Redesigning a minibinder for a bacterial STAS domain-containing protein

The binder covers a mostly helical surface of a bacterial STAS domain-containing protein, where hydrophobic side chains lie among arginines and acidic residues. It is a 93-residue minibinder that meets this surface chiefly through its second helix.

Target sequence: MTSTSLEHEDLREDLRRIRLGGRLDMVGVGEIELRFTSLAASKPMRVLVDLTGVSFLASVGLRCIIHSARAQEQKGGRMALLVGDNTLVRSTLETVGVSDIIPVCSDEASAIDALSG

Starting binder sequence: SNAFVRAVREIQYRFKTNLDHLRELKWIRVETFLLADEIKTAINAIEDALANDPDLSGADRAEMERDLPIYKVLHRELKKLYPEVLAEIAANQ

Modelled complex:
Amino acid sequence: MTSTSLEHEDLREDLRRIRLGGRLDMVGVGEIELRFTSLAASKPMRVLVDLTGVSFLASVGLRCIIHSARAQEQKGGRMALLVGDNTLVRSTLETVGVSDIIPVCSDEASAIDALSG
Amino acid sequence: SNAFVRAVREIQYRFKTNLDHLRELKWIRVETFLLADEIKTAINAIEDALANDPDLSGADRAEMERDLPIYKVLHRELKKLYPEVLAEIAANQ
């Protein structure tokens, strides 16, 4: 049984929350990447990626998220990351410099606000 | 005169173009950081397999021995192009 999870909910017609959980390493990303890309980047939307439940974020997992964020931006959509109090994921995102290209937010309300036009 | 309007439009175009370029550099920096980390991870994995895997087939060993110097060259060339990115990666290991 894999410890990697993906759930999604359309909060509004143009707003999707994708909640990732567990380990985003090579195995975990391999299990969810196609579904994530389809949900996150197949059409222009406002996408909230919830990382609060992620226990480990490898570079391959972050690249998957970043490539979908770039695809959204190119289509006129947006992505924001919700990290909450997940200190390890926040530290990884800060080290890589992700906040320079994608909003990184501490709570859902802030993330939804960052996605608003 | 339309000359003033054209001058203002040229300044606005140059400003927007520079902002777009700056944003692209930020994306490139993030993607370069991730690529460098993935290359280093591959180097470490290959070195560990070559040193510690007694069941490694002769074909797999030959392939890894062929690929390892290629990955090391790629990592070195990336380090020459983006030294600040690689210094950041080293500080976080």
């Amino acid at each position: 049984m894999t410890s990697t999870s993906l759930e999604h909910e359309d909060l509004r017609e143009d707003l999707r929350r994708i909640r990732l959980g567990g380990r985003l390493d090579m195995v975990g990303v391999g299990e969810i990447e196609l579904r994530f890309t389809s949900l996150a980047a197949s059409k222009p939307m406002r996408v909230l990626v919830d990382l609060t439940g992620v226990s480990f974020l490898a570079s391959v997992g972050l690249r998957c998220i970043i490539h979908s964020a770039r695809a959204q931006e190119q289509k006129g959509g947006r992505m924001a990351l919700l990290v909450g109090d997940n200190t390890l994921v926040r530290s990884t995102l800060e080290t890589v410099g992700v906040s320079d290209i994608i909003p990184v937010c501490s709570d859902e309300a802030s993330a939804i606000d960052a996605l608003s036009g | 005169s339309n000359a003033f309007v054209r001058a203002v439009r040229e300044i606005q175009y140059r400003f927007k173009t520079n902002l777009d370029h700056l944003r692209e550099l930020k994306w490139i920096r993030v993607e370069t950081f991730l690529l460098a980390d993935e290359i280093k991870t591959a180097i470490n994995a290959i070195e560990d397999a070559l040193a510690n895997d007694p069941d490694l087939s002769g074909a797999d060993r030959a392939e890894m021995e062929r690929d390892l110097p290629i990955y090391k060259v790629l990592h070195r060339e990336l380090k020459k192009l983006y030294p600040e990115v690689l210094a950041e990666i080293a500080a976080n290991q």

All structures and outcomes here are computed, with each replacement judged by how a model rates the predicted interface, not by measurement. Each mutant is made from the best design so far, called the parent, and compared with it.

1. What happens when the binder takes Glu38 to Lys in helix 2 and Glu88 to Asp in helix 3? Predicted affinity is about the same, so the starting design remains the parent. Glu38 forms a salt bridge with target Arg63, whereas Lys38 only rests against it, which suggests the bridge is dispensable. Binder position 88 hardly reaches the target in either form.

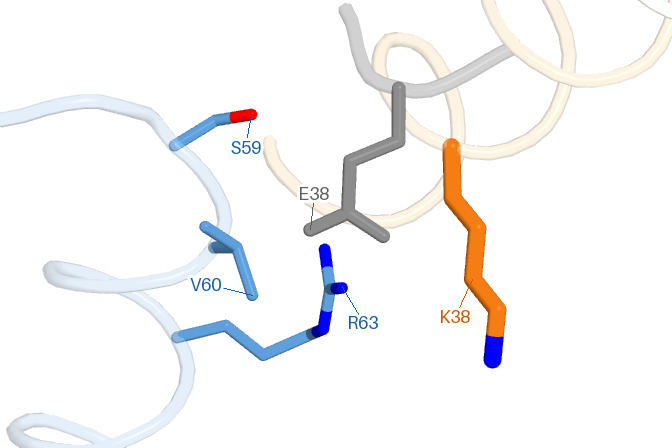
Glu38 to Lys beside target Ser59, Val60 and Arg63, with the old side chain gray, the new one orange and target residues blue. The close-ups each come from a single predicted structure, whose polar contacts are dashed; a bond that most other predictions lack is treated as absent in the text.

2. How does the binder fare with Arg23 to Leu and Trp27 to Phe, both in helix 2? It ranks lower. In the parent, both residues make polar bonds to target Glu73 that neither new side chain can supply. The mutant cannot be placed reliably on the target, however, and neither replacement can be singled out.

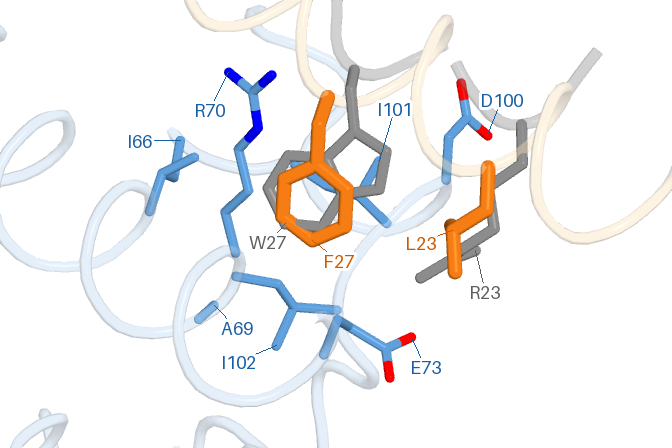
Arg23 to Leu and Trp27 to Phe near target Ile66, Arg70, Glu73 and Ile101.

3. What follows from Lys26 to Ile and Phe33 to Gln along the same helix? The mutant comes out behind in the prediction. The parent's Lys26 lies against target Asp100, and its Phe33 against target Thr95 and Val96. Losing the aromatic ring may cost hydrophobic contact, but the modelled arrangement is too uncertain to tell.

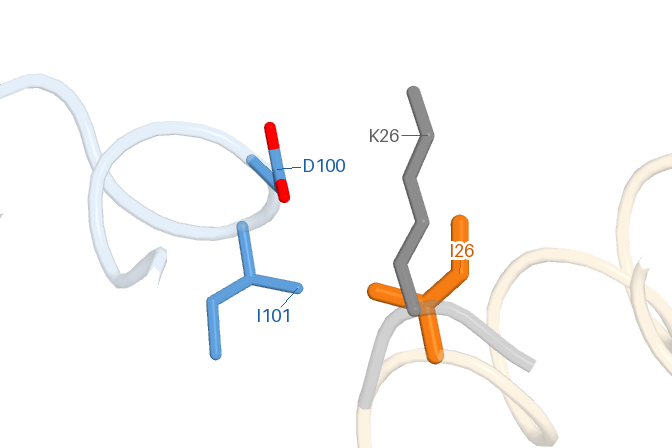
Lys26 to Ile beside target Asp100 and Ile101.

4. What if Trp27 to Phe is paired with Glu38 to Trp? Predicted affinity is lower. The pair shrinks the ring facing target Ile66 and Ile101 and puts a bulky one where an acid meets target Arg63. No trustworthy complex emerges to show which matters more.

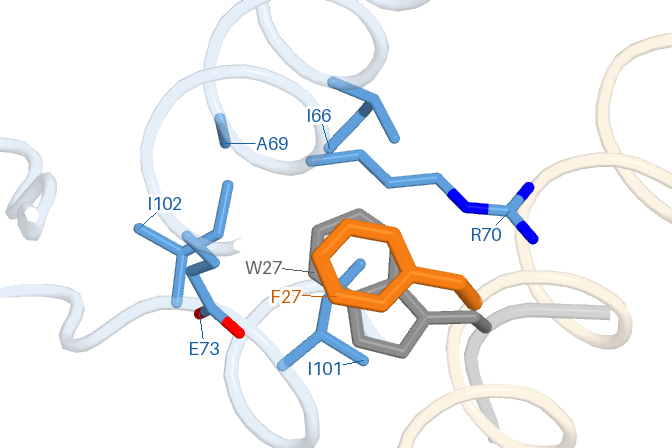
Trp27 to Phe among target Ile66, Ala69, Arg70, Glu73 and Ile101.

5. How do Thr32 to Ile and Glu38 to Gln, both in helix 2, affect the design? It ranks far higher and becomes the parent. Gln38 trades the salt bridge with target Arg63 for a hydrogen bond and also touches target Val60, so a neutral amide may suit this partly nonpolar spot. Binder position 32 makes no lasting target contact before or after, but Ile32 could help the fold, and the credit belongs to the pair.

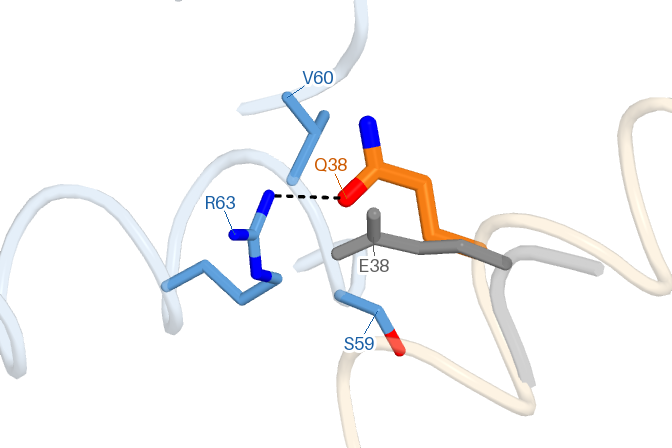
Glu38 to Gln beside target Ser59, Val60 and Arg63.

6. What comes of Leu19 to Gly in a binder loop and Glu24 to Lys in helix 2? Predicted affinity is higher, and both are kept. Neither new residue holds on to the target, and Glu24's salt bridge to target Arg70 disappears. Binder Arg29, however, gains hydrogen bonds to the target backbone at Val96 and Gly97, as does binder Arg23 at Asp100. The benefit may be indirect, through a shift in how the helix sits.

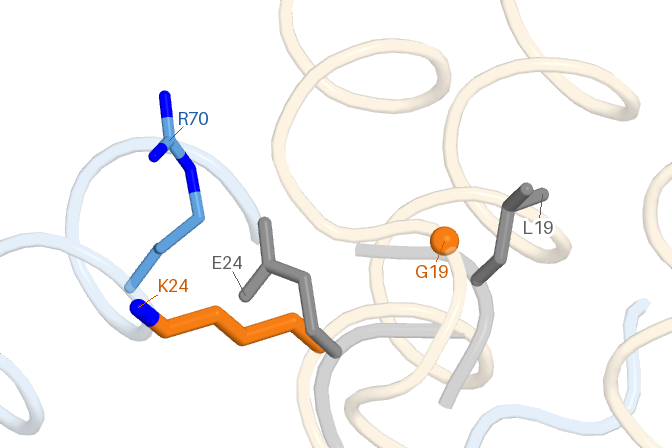
Leu19 to Gly and Glu24 to Lys, shown with target Arg70.

7. What does Trp27 to Phe do alone in this parent? It comes out ahead in the prediction and is carried forward. Phe27 gives up tryptophan's hydrogen bond to target Glu73 and its contact with Ile102, yet still nestles among target Ile66, Ala69, Arg70 and Ile101. Binder Val30 and Glu31 now reach target Ile66, suggesting that the smaller ring allows a closer fit. The setbacks in mutants 2 and 4 may therefore reflect the accompanying replacements or the different parent.

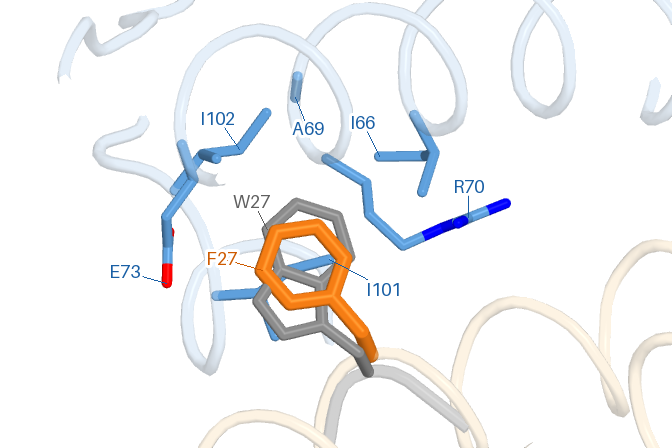
Trp27 to Phe with target Ile66, Ala69, Arg70, Glu73, Ile101 and Ile102.

8. Where do Arg14 to Asp in helix 1 and Gln38 to Leu leave the binder? It ranks lower than the parent. Asp14 turns a like-charge encounter with target Arg70 into a salt bridge, but Leu38 loses the hydrogen bond to target Arg63 and only grazes that region. The lost amide plausibly outweighs the improved charge pairing.

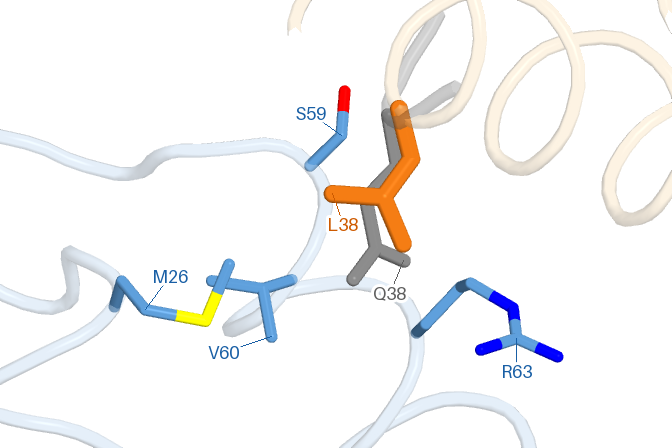
Gln38 to Leu near target Met26, Ser59, Val60 and Arg63.

9. What about Glu10 to Ile in helix 1, together with Gln38 to Asn? Predicted affinity is much lower. Asn38 keeps the hydrogen bond to target Arg63 but, being shorter, misses Val60, while Ile10 loses a marginal contact with target Arg70. Binder Arg29 also loses its bonds to the target backbone. Reach at position 38 may matter, though the replacements are not tested apart.

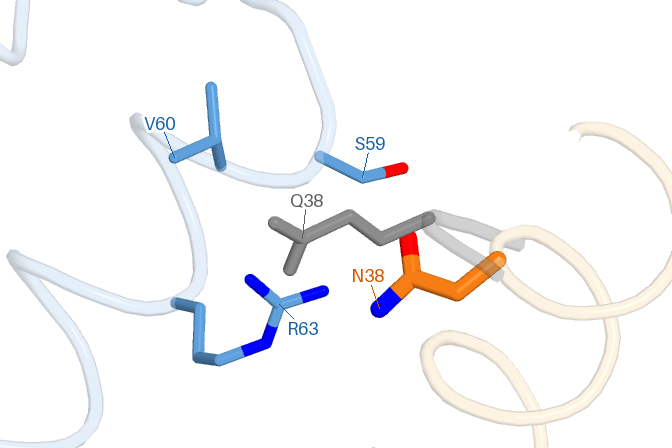
Gln38 to Asn beside target Ser59, Val60 and Arg63.

10. How does helix 2 respond to Leu34 to Met and Leu35 to Ile? The mutant falls far behind in the prediction. Leu34 sits among target Ser59, Leu62, Arg63 and Val96, whereas methionine picks up Ile66 and leaves Ser59 and Val96. Ile35 still touches target Arg63, but binder Gln38 loses target Val60. Side-chain shape seems to count here beyond hydrophobicity alone.

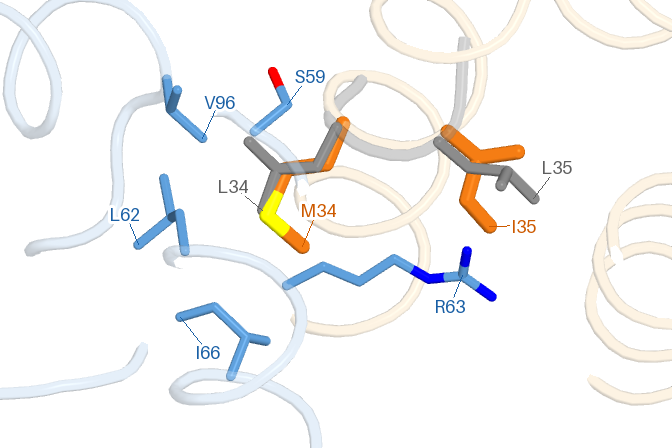
Leu34 to Met and Leu35 to Ile with target Ser59, Leu62, Arg63, Ile66 and Val96.

11. What is the effect of Glu31 to Trp, midway along helix 2? This mutant ranks far lower. Tryptophan retains contact with target Ile66 and Arg70 and adds His67, but cannot form glutamate's salt bridge to Arg70. Binder Lys24 also comes close to that arginine. Added bulk apparently cannot make up for the missing negative charge.

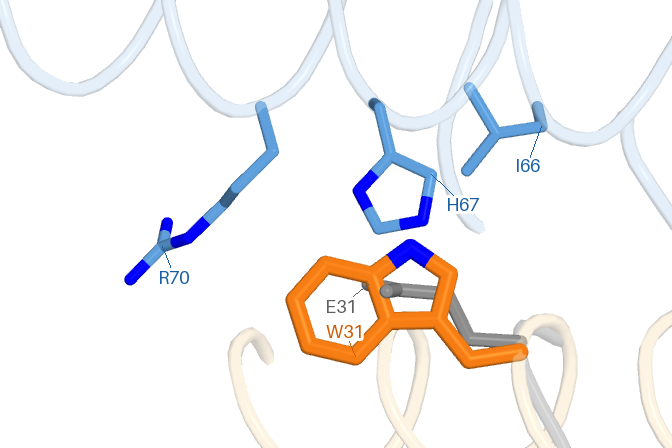
Glu31 to Trp beside target Ile66, His67 and Arg70.

12. What happens with Leu34 to Val and Leu35 to Ala? The result is a much lower predicted affinity. Val34 no longer reaches target Val96, Ala35 loses target Arg63, and binder Gln38 lets go of target Val60 and Arg63. The smaller side chains probably leave this end of the interface underfilled.

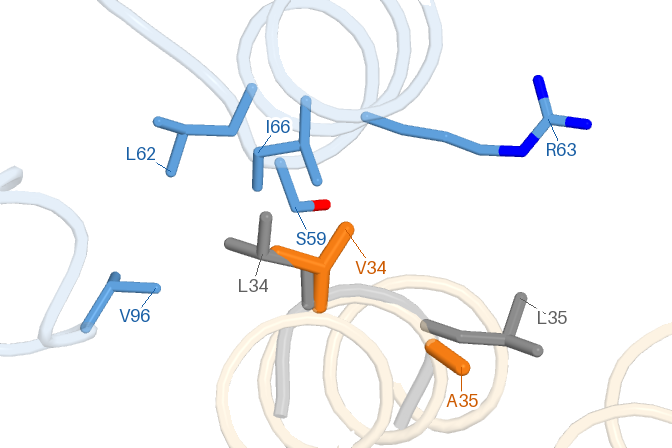
Leu34 to Val and Leu35 to Ala with target Ser59, Leu62, Arg63 and Val96.

13. How does Arg23 to His compare with the parent? It comes out about level in the prediction and is not kept. Arginine forms a salt bridge with target Glu73 and a hydrogen bond to the backbone of Ile101. Histidine still lies against both and hydrogen-bonds to Glu73, which may be an adequate substitute.

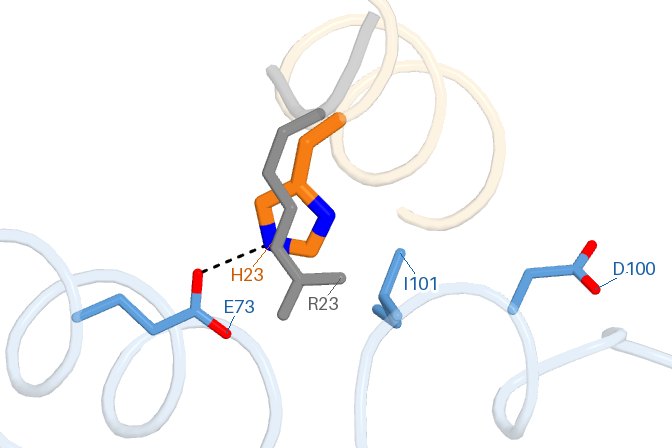
Arg23 to His near target Glu73, Asp100 and Ile101.

14. What if the binder carries Arg14 to Trp and Arg23 to Leu? It ranks lower. Trp14 stays against target Arg70 without the charge repulsion, while Leu23 touches target Glu73 and Ile101 but makes no polar bond to them. Together with mutants 2 and 13, this suggests that position 23 needs a hydrogen-bond donor, although leucine is never tried alone.

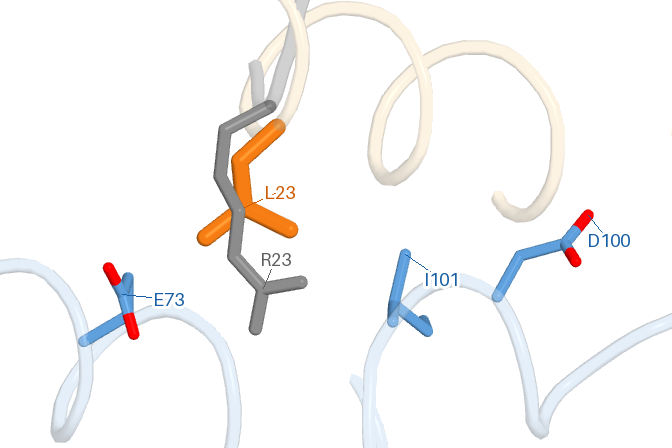
Arg23 to Leu near target Glu73, Asp100 and Ile101.

15. What results from Leu34 to Ile and Leu35 to Pro? Predicted affinity is far lower. The parent's leucines both lie against target Arg63, but the mutant has no dependable placement from which to read contacts. Proline lacks the backbone hydrogen that a helix needs and may distort helix 2, and isoleucine's different branching could contribute.

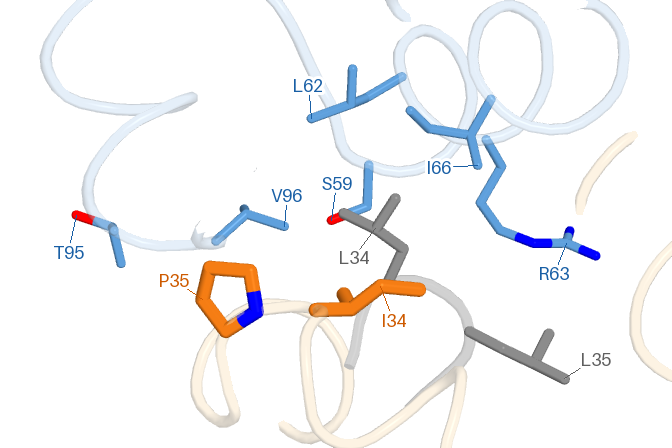
Leu34 to Ile and Leu35 to Pro, laid onto the parent's pose beside target Ser59, Leu62, Arg63 and Val96.

16. What do Ala3 to Glu in helix 1 and Asp67 to Leu in helix 3 do? The ranking is essentially unchanged, and the parent stays. Neither binder position makes a consistent target contact before or after, which probably explains the tolerance.

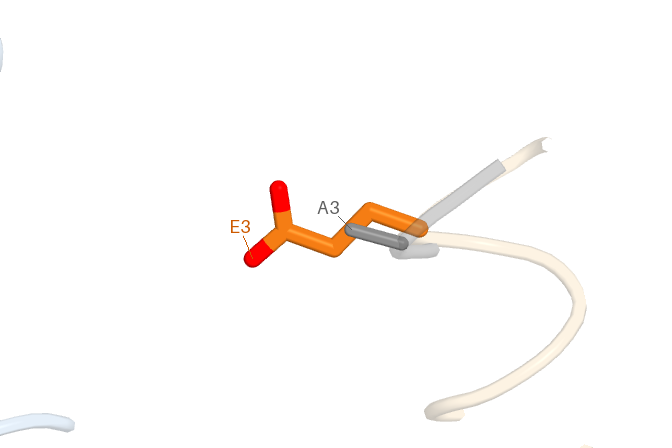
Ala3 to Glu, with no target residue near enough to be drawn.

17. How does the binder take Phe27 to Tyr? Predicted affinity holds about steady, so phenylalanine remains. Tyrosine covers the same target residues and adds a hydrogen bond to target Glu73. As with tryptophan, that bond brings no evident advantage, suggesting that the fit of the ring matters more.

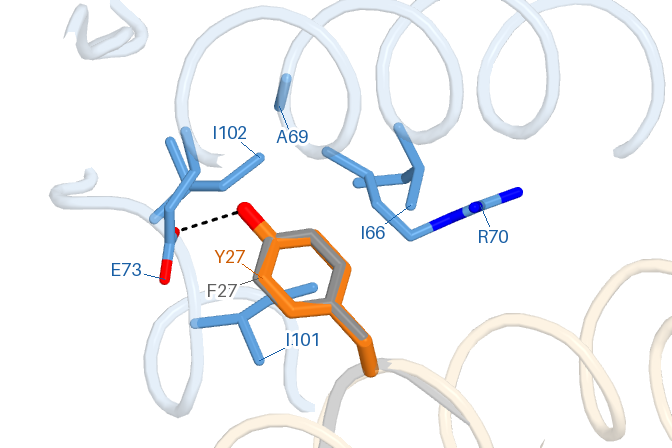
Phe27 to Tyr among target Ile66, Ala69, Arg70, Glu73 and Ile101.

18. What follows from Arg29 to Met in helix 2? The mutant comes out far behind in the prediction. Arg29 hydrogen-bonds to the target backbone at Val96 and Gly97 and forms a salt bridge with target Asp100. Methionine's side chain can do neither, and the mutant's position on the target becomes uncertain, so these polar links probably anchor the helix.

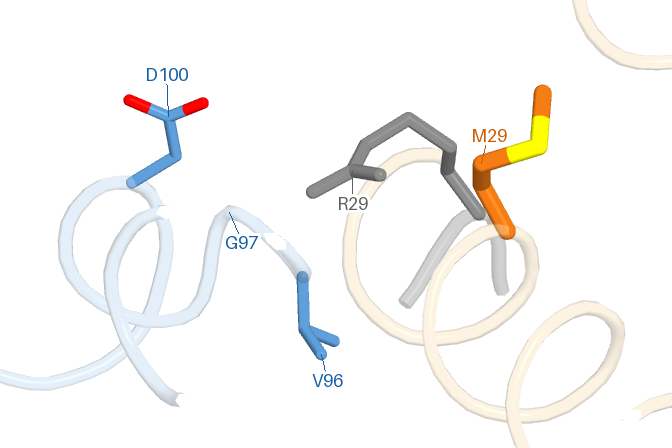
Arg29 to Met beside target Val96, Gly97 and Asp100.

The best design overall is mutant 7, which carries Leu19 to Gly, Glu24 to Lys, Trp27 to Phe, Thr32 to Ile and Glu38 to Gln. It ranks far higher than the start, and its interface is predicted with confidence.

Final binder sequence: SNAFVRAVREIQYRFKTNGDHLRKLKFIRVEIFLLADQIKTAINAIEDALANDPDLSGADRAEMERDLPIYKVLHRELKKLYPEVLAEIAANQ

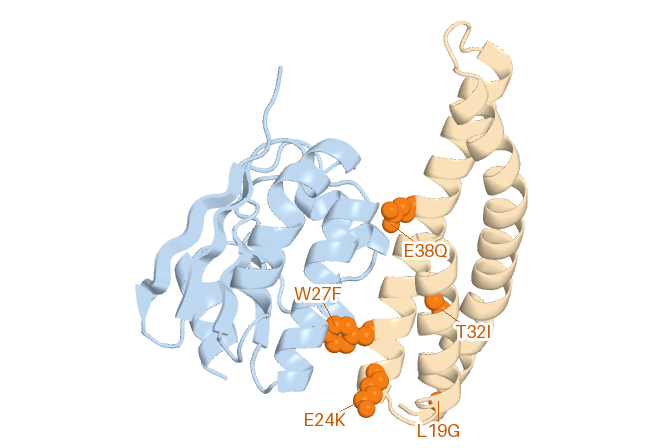
The whole final complex, with the target pale blue, the binder pale orange and side chains that differ from the start as orange spheres.

Against this target, the predictions favor a binder helix with a closely fitting hydrophobic face and well-placed polar partners. Binder position 27 does best with a single aromatic ring, phenylalanine or tyrosine, over target Ile66, Ala69 and Ile101. Binder Val30 and Phe33 extend that face, and leucines at 34 and 35 outrank every alternative pair tried.

Among the binder's polar residues, the clearest evidence supports Arg29, facing target Asp100 and the backbone of Val96 and Gly97, and Glu31, facing target Arg70. The predictions also favor a donor such as arginine or histidine at binder position 23 for target Glu73. Paired replacements point to glutamine at binder position 38, where it reaches both target Val60 and Arg63.

The changes to avoid, by these predictions, are trading those polar side chains for hydrophobic ones, shrinking or reshaping the leucine pair, and putting proline in the contact helix. An extra salt bridge or hydrogen bond does not by itself ensure higher predicted affinity.